Reshaping a minibinder against a sigma-70 family sigma factor

The starting design is a helical minibinder of 72 residues that rests its third and fourth helices against a sigma-70 family RNA polymerase sigma factor from Actinomycetes. All structures and outcomes here are computed predictions, with nothing measured at the bench.

Target sequence: MTPTPRGAPPFDEIVRRHGATVLRVCRAVLGPGPDADDAWSETFLSALRVWPAPVDNVEAWLVRIAHRKAIDVIRGRERRAVPTAEPAPSEARPAVDPAADATDEVWAAVADLPERQRLAVAYHWFGGLPHTETAELTGSTPAAVRRAAADGLATLRRVLAVHPTSDDPGAAQSPSSRRTGAHP

Starting binder: MTTKEQLKEFKDYIIKKYPDDKFIVINMKKLMEGVDNDDVEGIEKAFHNLSDLDDKDYVYLMKLLILWLGAQ

Folding the sequences together gives this model.
């Protein structure tokens, strides 16, 4: 495709196709909550300003934009962490939803990973970037990314295996979904 | 029930849920093939191609893969 082709998909189709992936990347890097939603919105606003883009892999391109927006959030958090006794900016509700949505459990566990592991999982597993591209994005090597992703998954396994019964069905012990009308 | 058995049940559930979405069906089958062959790169690629699953299904699949791959 040539740069700026008139036959490029409408941008709302780009959002439909890639929105879920980008949101999952933002949640993995920043944790669930408003910062991830804001990074998602800023990603697509930035992409819209230059759409159509001369890229072979639109999703990888969007993930790279999302990385930059997430870094801006992290840098903003570091400035706010200055010991000025600033009050907590949000207390609308606890980070843990009482409904115990399984999606929030996974995102919270990923958000608790050390940064190198968190970014490797976010960009490689959720964002679909090869280890080489993830390494370029994070200033690392492909081998280090592979190791960080593996270490991250091992940590997640320990955490998620400890709390597999938070939605105790009261039924058989099968871990498979046998709940009526609900996927596990 | 083993994680591999849970993945097989999940595959069957997804194929039943999305019978006309050939991309989802193909990638769910490729994911299970990767599990059967211990092909981590194949699993990762197939998982990424399944981003159009409902979020609860996608996250449940991610939990199963974390448990499976973390044991490898």
């Amino acid at each position: 495709m040539t740069p700026t082709p008139r036959g490029a998909p409408p941008f709302d189709e780009i959002v439909r196709r890639h929105g879920a992936t980008v949101l999952r990347v933002c949640r993995a890097v920043l944790g669930p909550g408003p910062d991830a939603d804001d990074a998602w919105s800023e990603t697509f606003l930035s992409a819209l300003r230059v759409w159509p883009a001369p890229v072979d892999n639109v999703e990888a391109w969007l993930v790279r934009i999302a990385h930059r927006k997430a870094i801006d959030v992290i840098r903003g958090r570091e400035r706010r962490a200055v010991p000025t006794a600033e009050p907590a900016p949000s207390e609308a509700r606890p980070a843990v939803d009482p409904a115990a949505d399984a999606t929030d459990e996974v995102w919270a566990a990923v958000a608790d990973l050390p940064e190198r592991q968190r970014l490797a999982v976010a960009y490689h597993w959720f964002g679909g970037l090869p280890h080489t591209e993830t390494a370029e994005l994070t200033g690392s090597t492909p081998a280090a990314v592979r190791r960080a992703a593996a270490d991250g998954l091992a940590t997640l396994r320990r955490v998620l295996a400890v709390h597999p019964t938070s939605d105790d069905p009261g039924a058989a012990q099968s871990p498979s979904s046998r709940r009526t009308g609900a996927h596990p | 029930m083993t994680t591999k058995e849970q993945l097989k049940e999940f595959k069957d559930y997804i194929i039943k849920k999305y019978p006309d979405d050939k991309f989802i069906v193909i990638n769910m089958k490729k994911l299970m093939e990767g599990v059967d062959n211990d092909d981590v790169e194949g699993i990762e690629k197939a998982f990424h191609n399944l981003s159009d699953l409902d979020d609860k299904d996608y996250v449940y699949l991610m939990k199963l893969l974390i448990l499976w791959l973390g044991a490898q």

On the binder's third helix, E44, F47 and H48 meet the target stretch from H124 to G128. Binder S51, in the following loop, joins D55 and Y58 of the fourth helix around target R24. The rest of that helix lies along target V106, F126, L156 and R157. Each round alters the baseline, meaning the best design so far, and is judged against it.

Round 1 changes L to R at position 65 and A to S at position 71, and predicted affinity falls sharply. Leucine only grazes target W125, whereas arginine lies against it and hydrogen bonds to its backbone. However, the binder shifts, and its E44 and F47 lose their packing with W125, which may outweigh the new bond. Position 71 stays marginal. Neither change is kept.

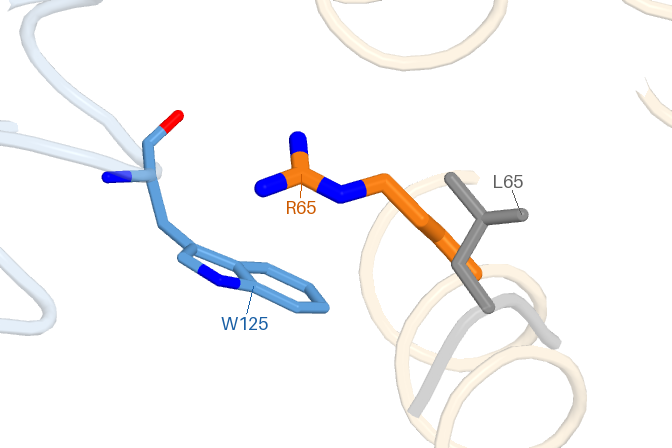
L to R at position 65 beside target W125, with the old side chain gray, the new one orange and the target blue. The close-ups each come from a single predicted structure, whose polar contacts are dashed; only those that persist from model to model count as bonds in the text.

Round 2 makes Y to E at position 60 and W to F at position 68. The pair is predicted to be harmless. Neither fourth-helix position holds a steady target contact before or after, which probably explains the tolerance. The baseline stays.

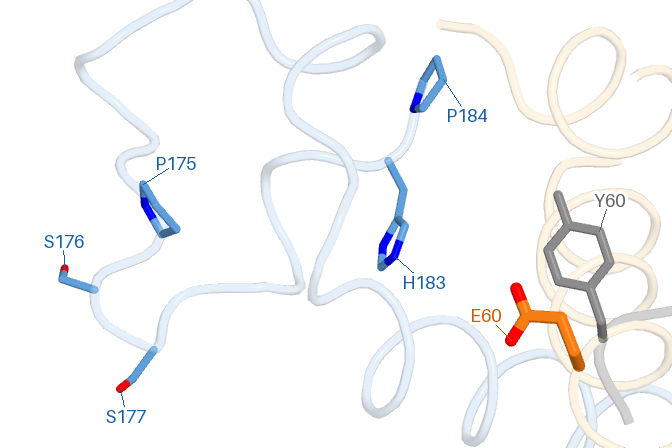
Y to E at position 60, with target P175, S176 and S177.

In round 3, D to H at position 57 and V to H at position 59 bring a predicted loss and are dropped. Position 57 remains unengaged. At 59, valine nestles against target T103 and V106, while histidine trades V106 for a hydrogen bond to W107. This spot may prefer a compact nonpolar side chain.

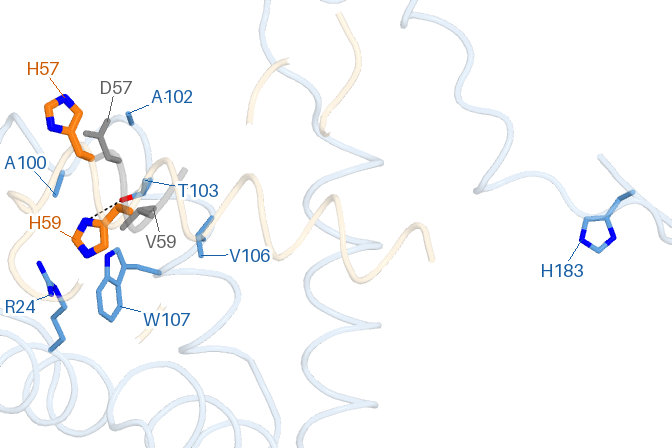
D to H at position 57 and V to H at position 59, with target T103, V106 and W107.

Round 4 tries L to W at position 67 and A to Y at position 71, and the design ranks about level. Tryptophan covers target R157 and A161 just as leucine does, and tyrosine, like alanine, only brushes R157. The extra bulk finds no new partner, and the baseline stands.

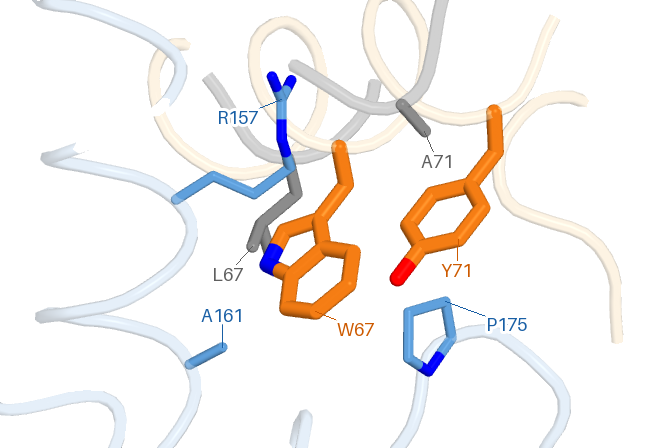
L to W at position 67 and A to Y at position 71, with target R157 and A161.

Round 5, F to V at position 10 and Y to S at position 58, is predicted to impair binding severely. The tyrosine ring lies against target R24 and F126, but serine scarcely reaches R24, and binder S51 loses its bond to that arginine. Position 10 has no steady target contact, though shrinking it could disturb the binder's fold. Both changes are discarded.

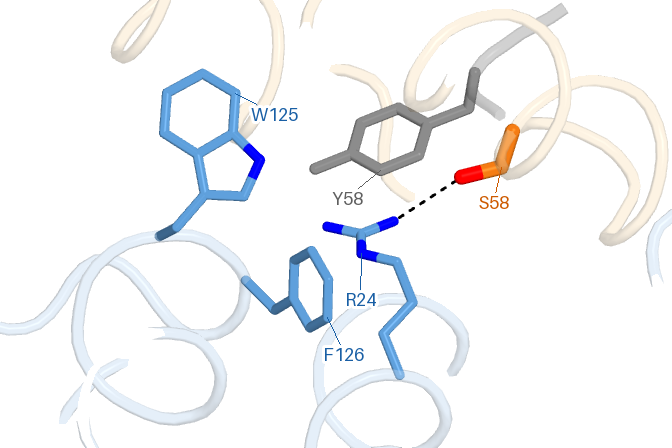
Y to S at position 58, with target R24, W125 and F126.

Round 6 changes M to I at position 1 and G to Y at position 70, leaving predicted affinity about the same. Position 1 does not engage the target, and either residue at 70 merely skims target R157. Neither change is adopted.

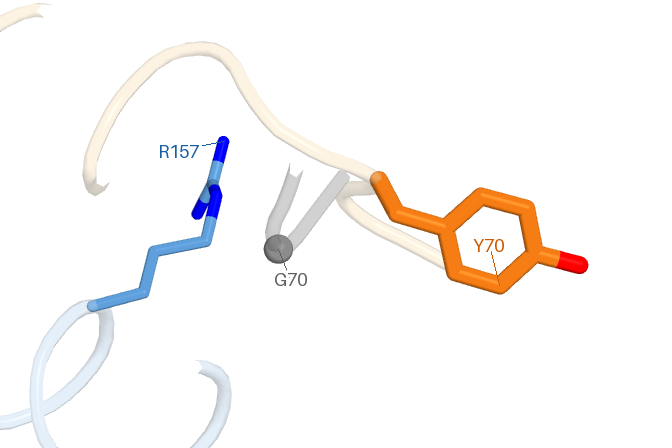
G to Y at position 70, with target R157.

With Y to S at position 13 and D to Y at position 55, round 7 ranks lower and is set aside. Aspartate forms a salt bridge with target R24. Tyrosine gives that up to touch target T103 and hydrogen bond to R27 and W107. The charge pair may be worth more, although the change at 13, without steady target contact here, could also contribute.

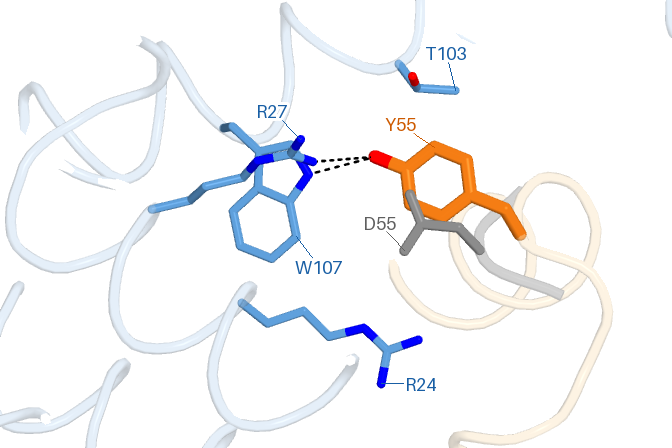
D to Y at position 55, with target R24, R27, T103 and W107.

Round 8 combines E to W at position 41 with L to W at position 67, for no clear predicted gain or loss. Position 41 makes no lasting contact, and tryptophan at 67 again covers target R157 and A161, now with a backbone hydrogen bond to R157. The baseline is unchanged.

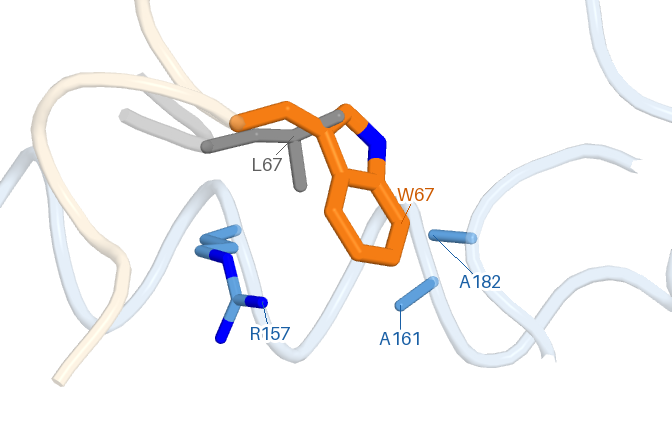
L to W at position 67, with target R157 and A161.

Round 9 makes D to E at position 55 and L to D at position 67, and predicted affinity rises sharply. Glutamate, one carbon longer than aspartate, keeps the salt bridge to target R24 while reaching T103 and hydrogen bonding to W107. At 67, aspartate replaces nonpolar packing with a salt bridge and a backbone hydrogen bond to target R157. Matching both arginines with acids plausibly explains the gain, though the changes cannot be credited separately. This design becomes the baseline.

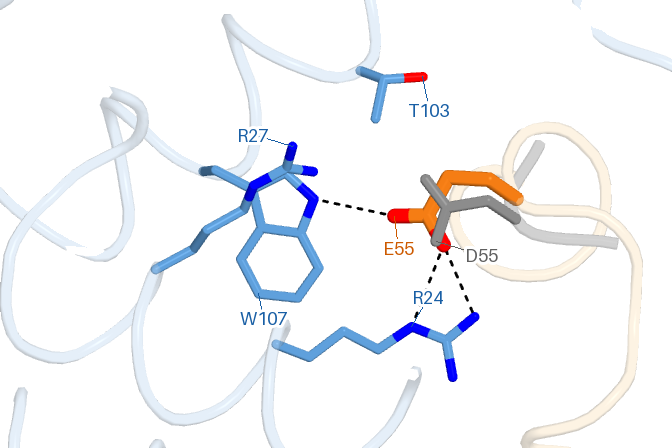
D to E at position 55, with target R24, T103 and W107.

In round 10, S to W at position 51 and L to H at position 53 produce a large predicted loss. The backbone hydrogen bond between position 51 and target R24 disappears, and tryptophan makes only glancing contact with target R17 and R24. Histidine loses leucine's faint touch on R24. The loop may be unable to hold its shape with these side chains, and both are rejected.

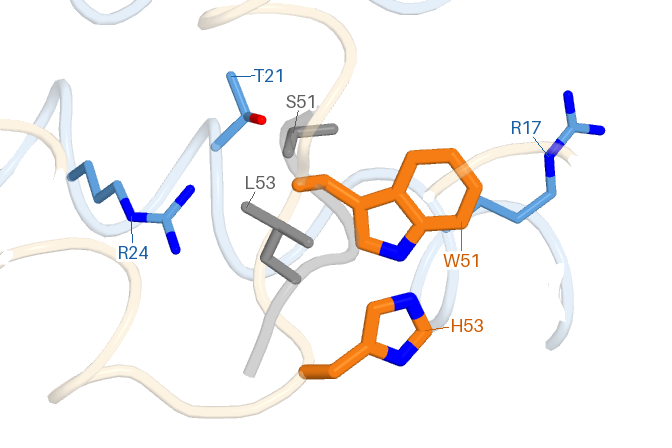
S to W at position 51 and L to H at position 53, with target R17, T21 and R24.

Round 11 tries Y to W at position 60 and L to E at position 65, a pair predicted to be harmful. Position 60 loses a slight contact with target A171. Glutamate still lies against target W125, but packing elsewhere with target H124 and W107 loosens. Together with round 1, this suggests that charge of either sign suits position 65 poorly. The baseline stays.

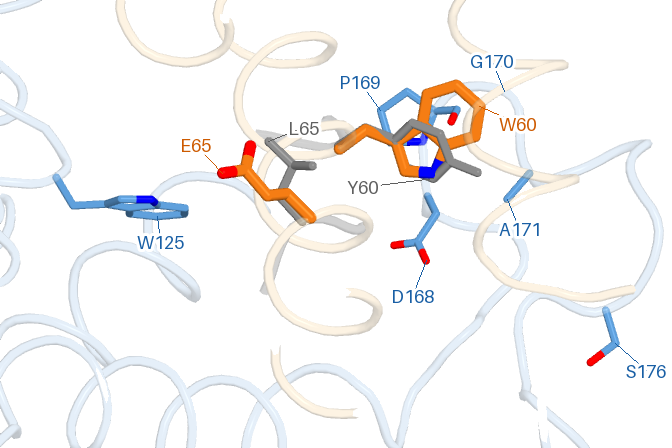
Y to W at position 60 and L to E at position 65, with target W125 and A171.

Round 12, K to Y at position 56 and M to L at position 62, ranks alongside the baseline without replacing it. Tyrosine finds target A99 and P175, where lysine has no steady partner. Leucine keeps target F126 but exchanges V106 and W107 for W125, so the gains and losses may cancel.

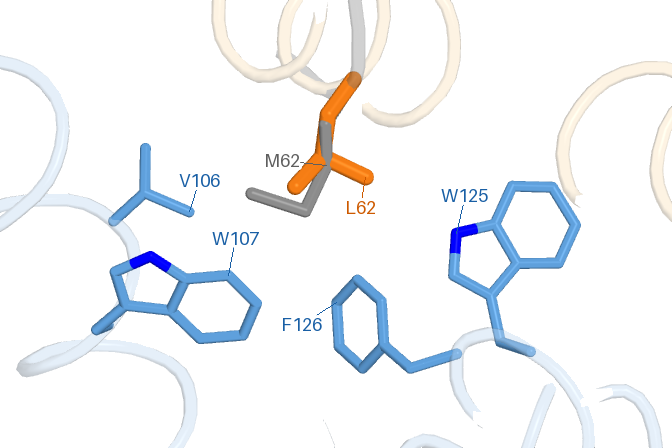
M to L at position 62, with target V106, W107, W125 and F126.

Round 13 changes M to V at position 32 and M to F at position 62, and is predicted to improve binding. Phenylalanine keeps target V106 and F126, gives up W107 and reaches L153 and L156, while binder V59 picks up W107. The broad ring probably fills this nonpolar patch more fully than methionine or leucine. Position 32 has no steady target contact, but an indirect effect is possible. Both changes enter the baseline.

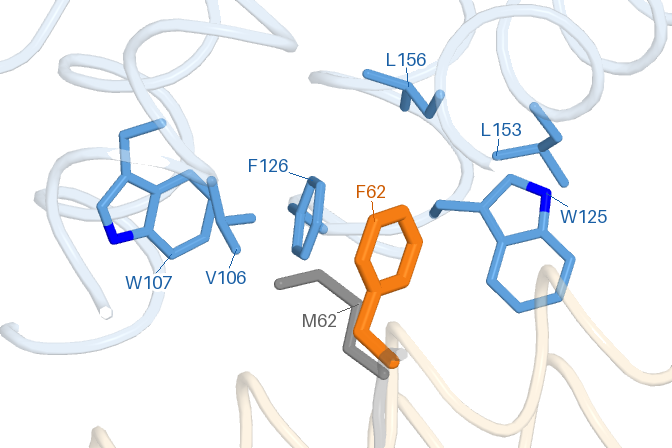
M to F at position 62, with target V106, F126, L153 and L156.

In round 14, F to W at position 47 and H to Y at position 48 leave predicted affinity roughly unchanged. Tryptophan retains target W125 and F126 and adds a hydrogen bond to the W125 backbone. Tyrosine swaps histidine's bonds to target E59 and F126 for bonds to H124, which binder E44 releases. The contacts seem simply to be redistributed, and neither change is kept.

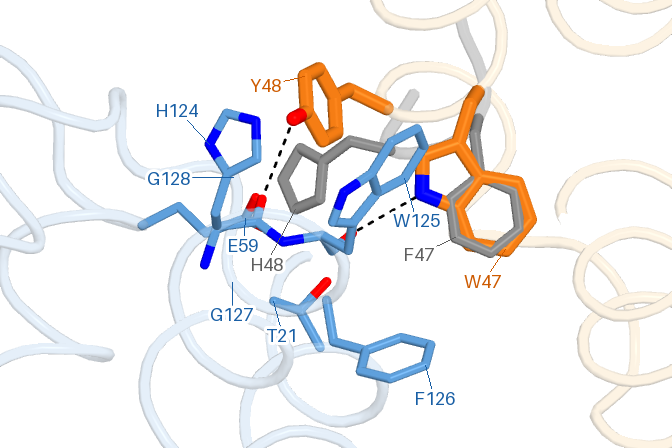
F to W at position 47 and H to Y at position 48, with target E59, H124, W125 and F126.

Round 15 makes S to A at position 51 and K to E at position 56, which are predicted to be harmless. Alanine preserves the backbone hydrogen bond to target R24, suggesting that serine's hydroxyl is dispensable. Glutamate leaves lysine's partner, target P169, and only grazes T103. The baseline holds.

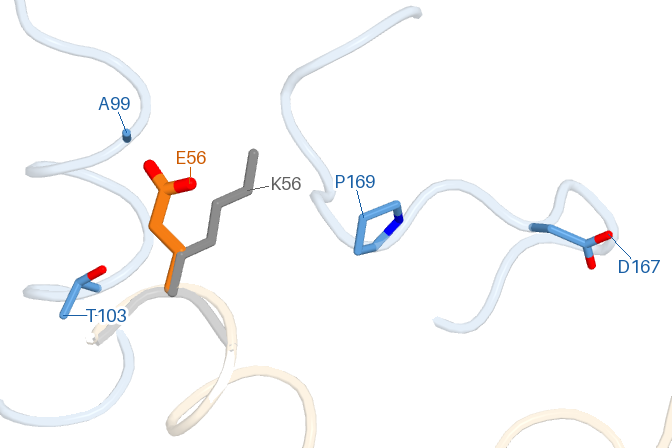
K to E at position 56, with target T103 and P169.

The best design comes from round 13 and ranks far higher than the start, with a confidently predicted interface. It carries M to V at position 32, D to E at position 55, M to F at position 62 and L to D at position 67.

Final binder: MTTKEQLKEFKDYIIKKYPDDKFIVINMKKLVEGVDNDDVEGIEKAFHNLSDLDEKDYVYLFKLLIDWLGAQ

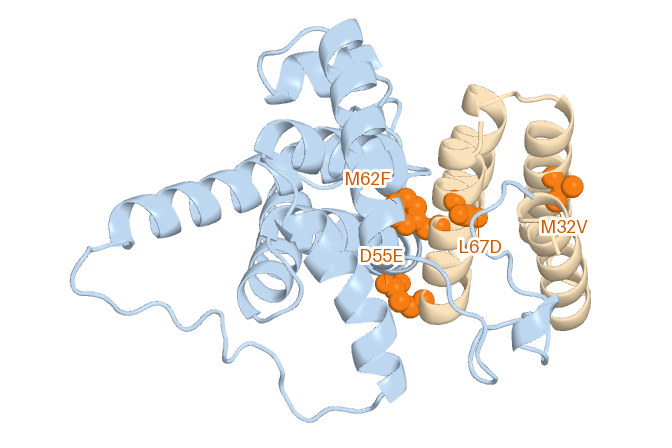
The whole final complex, with the target pale blue, the binder pale orange and side chains that differ from the start as orange spheres.

The predictions favor a fourth helix with a nonpolar center flanked by acids, although the changes come in pairs and each preference is an inference. Glutamate at binder position 55 meets target R24 and W107, and aspartate at 67 meets target R157. Between them, the favored binder has an aromatic ring at 58, compact valine at 59, phenylalanine at 62 and isoleucine at 66, together covering target V106, F126, L153 and L156. On its third helix, an aromatic residue at 47 and a hydrogen-bonding ring at 48 hold the region around target W125, while a small residue at loop position 51 preserves the backbone bond to R24.

The predictions argue against charge at binder position 65, bulk at 51, histidine at 59, and removing either the ring at 58 or the acid at 55. Large aromatic side chains at peripheral positions such as 41, 70 and 71 bring no predicted gain.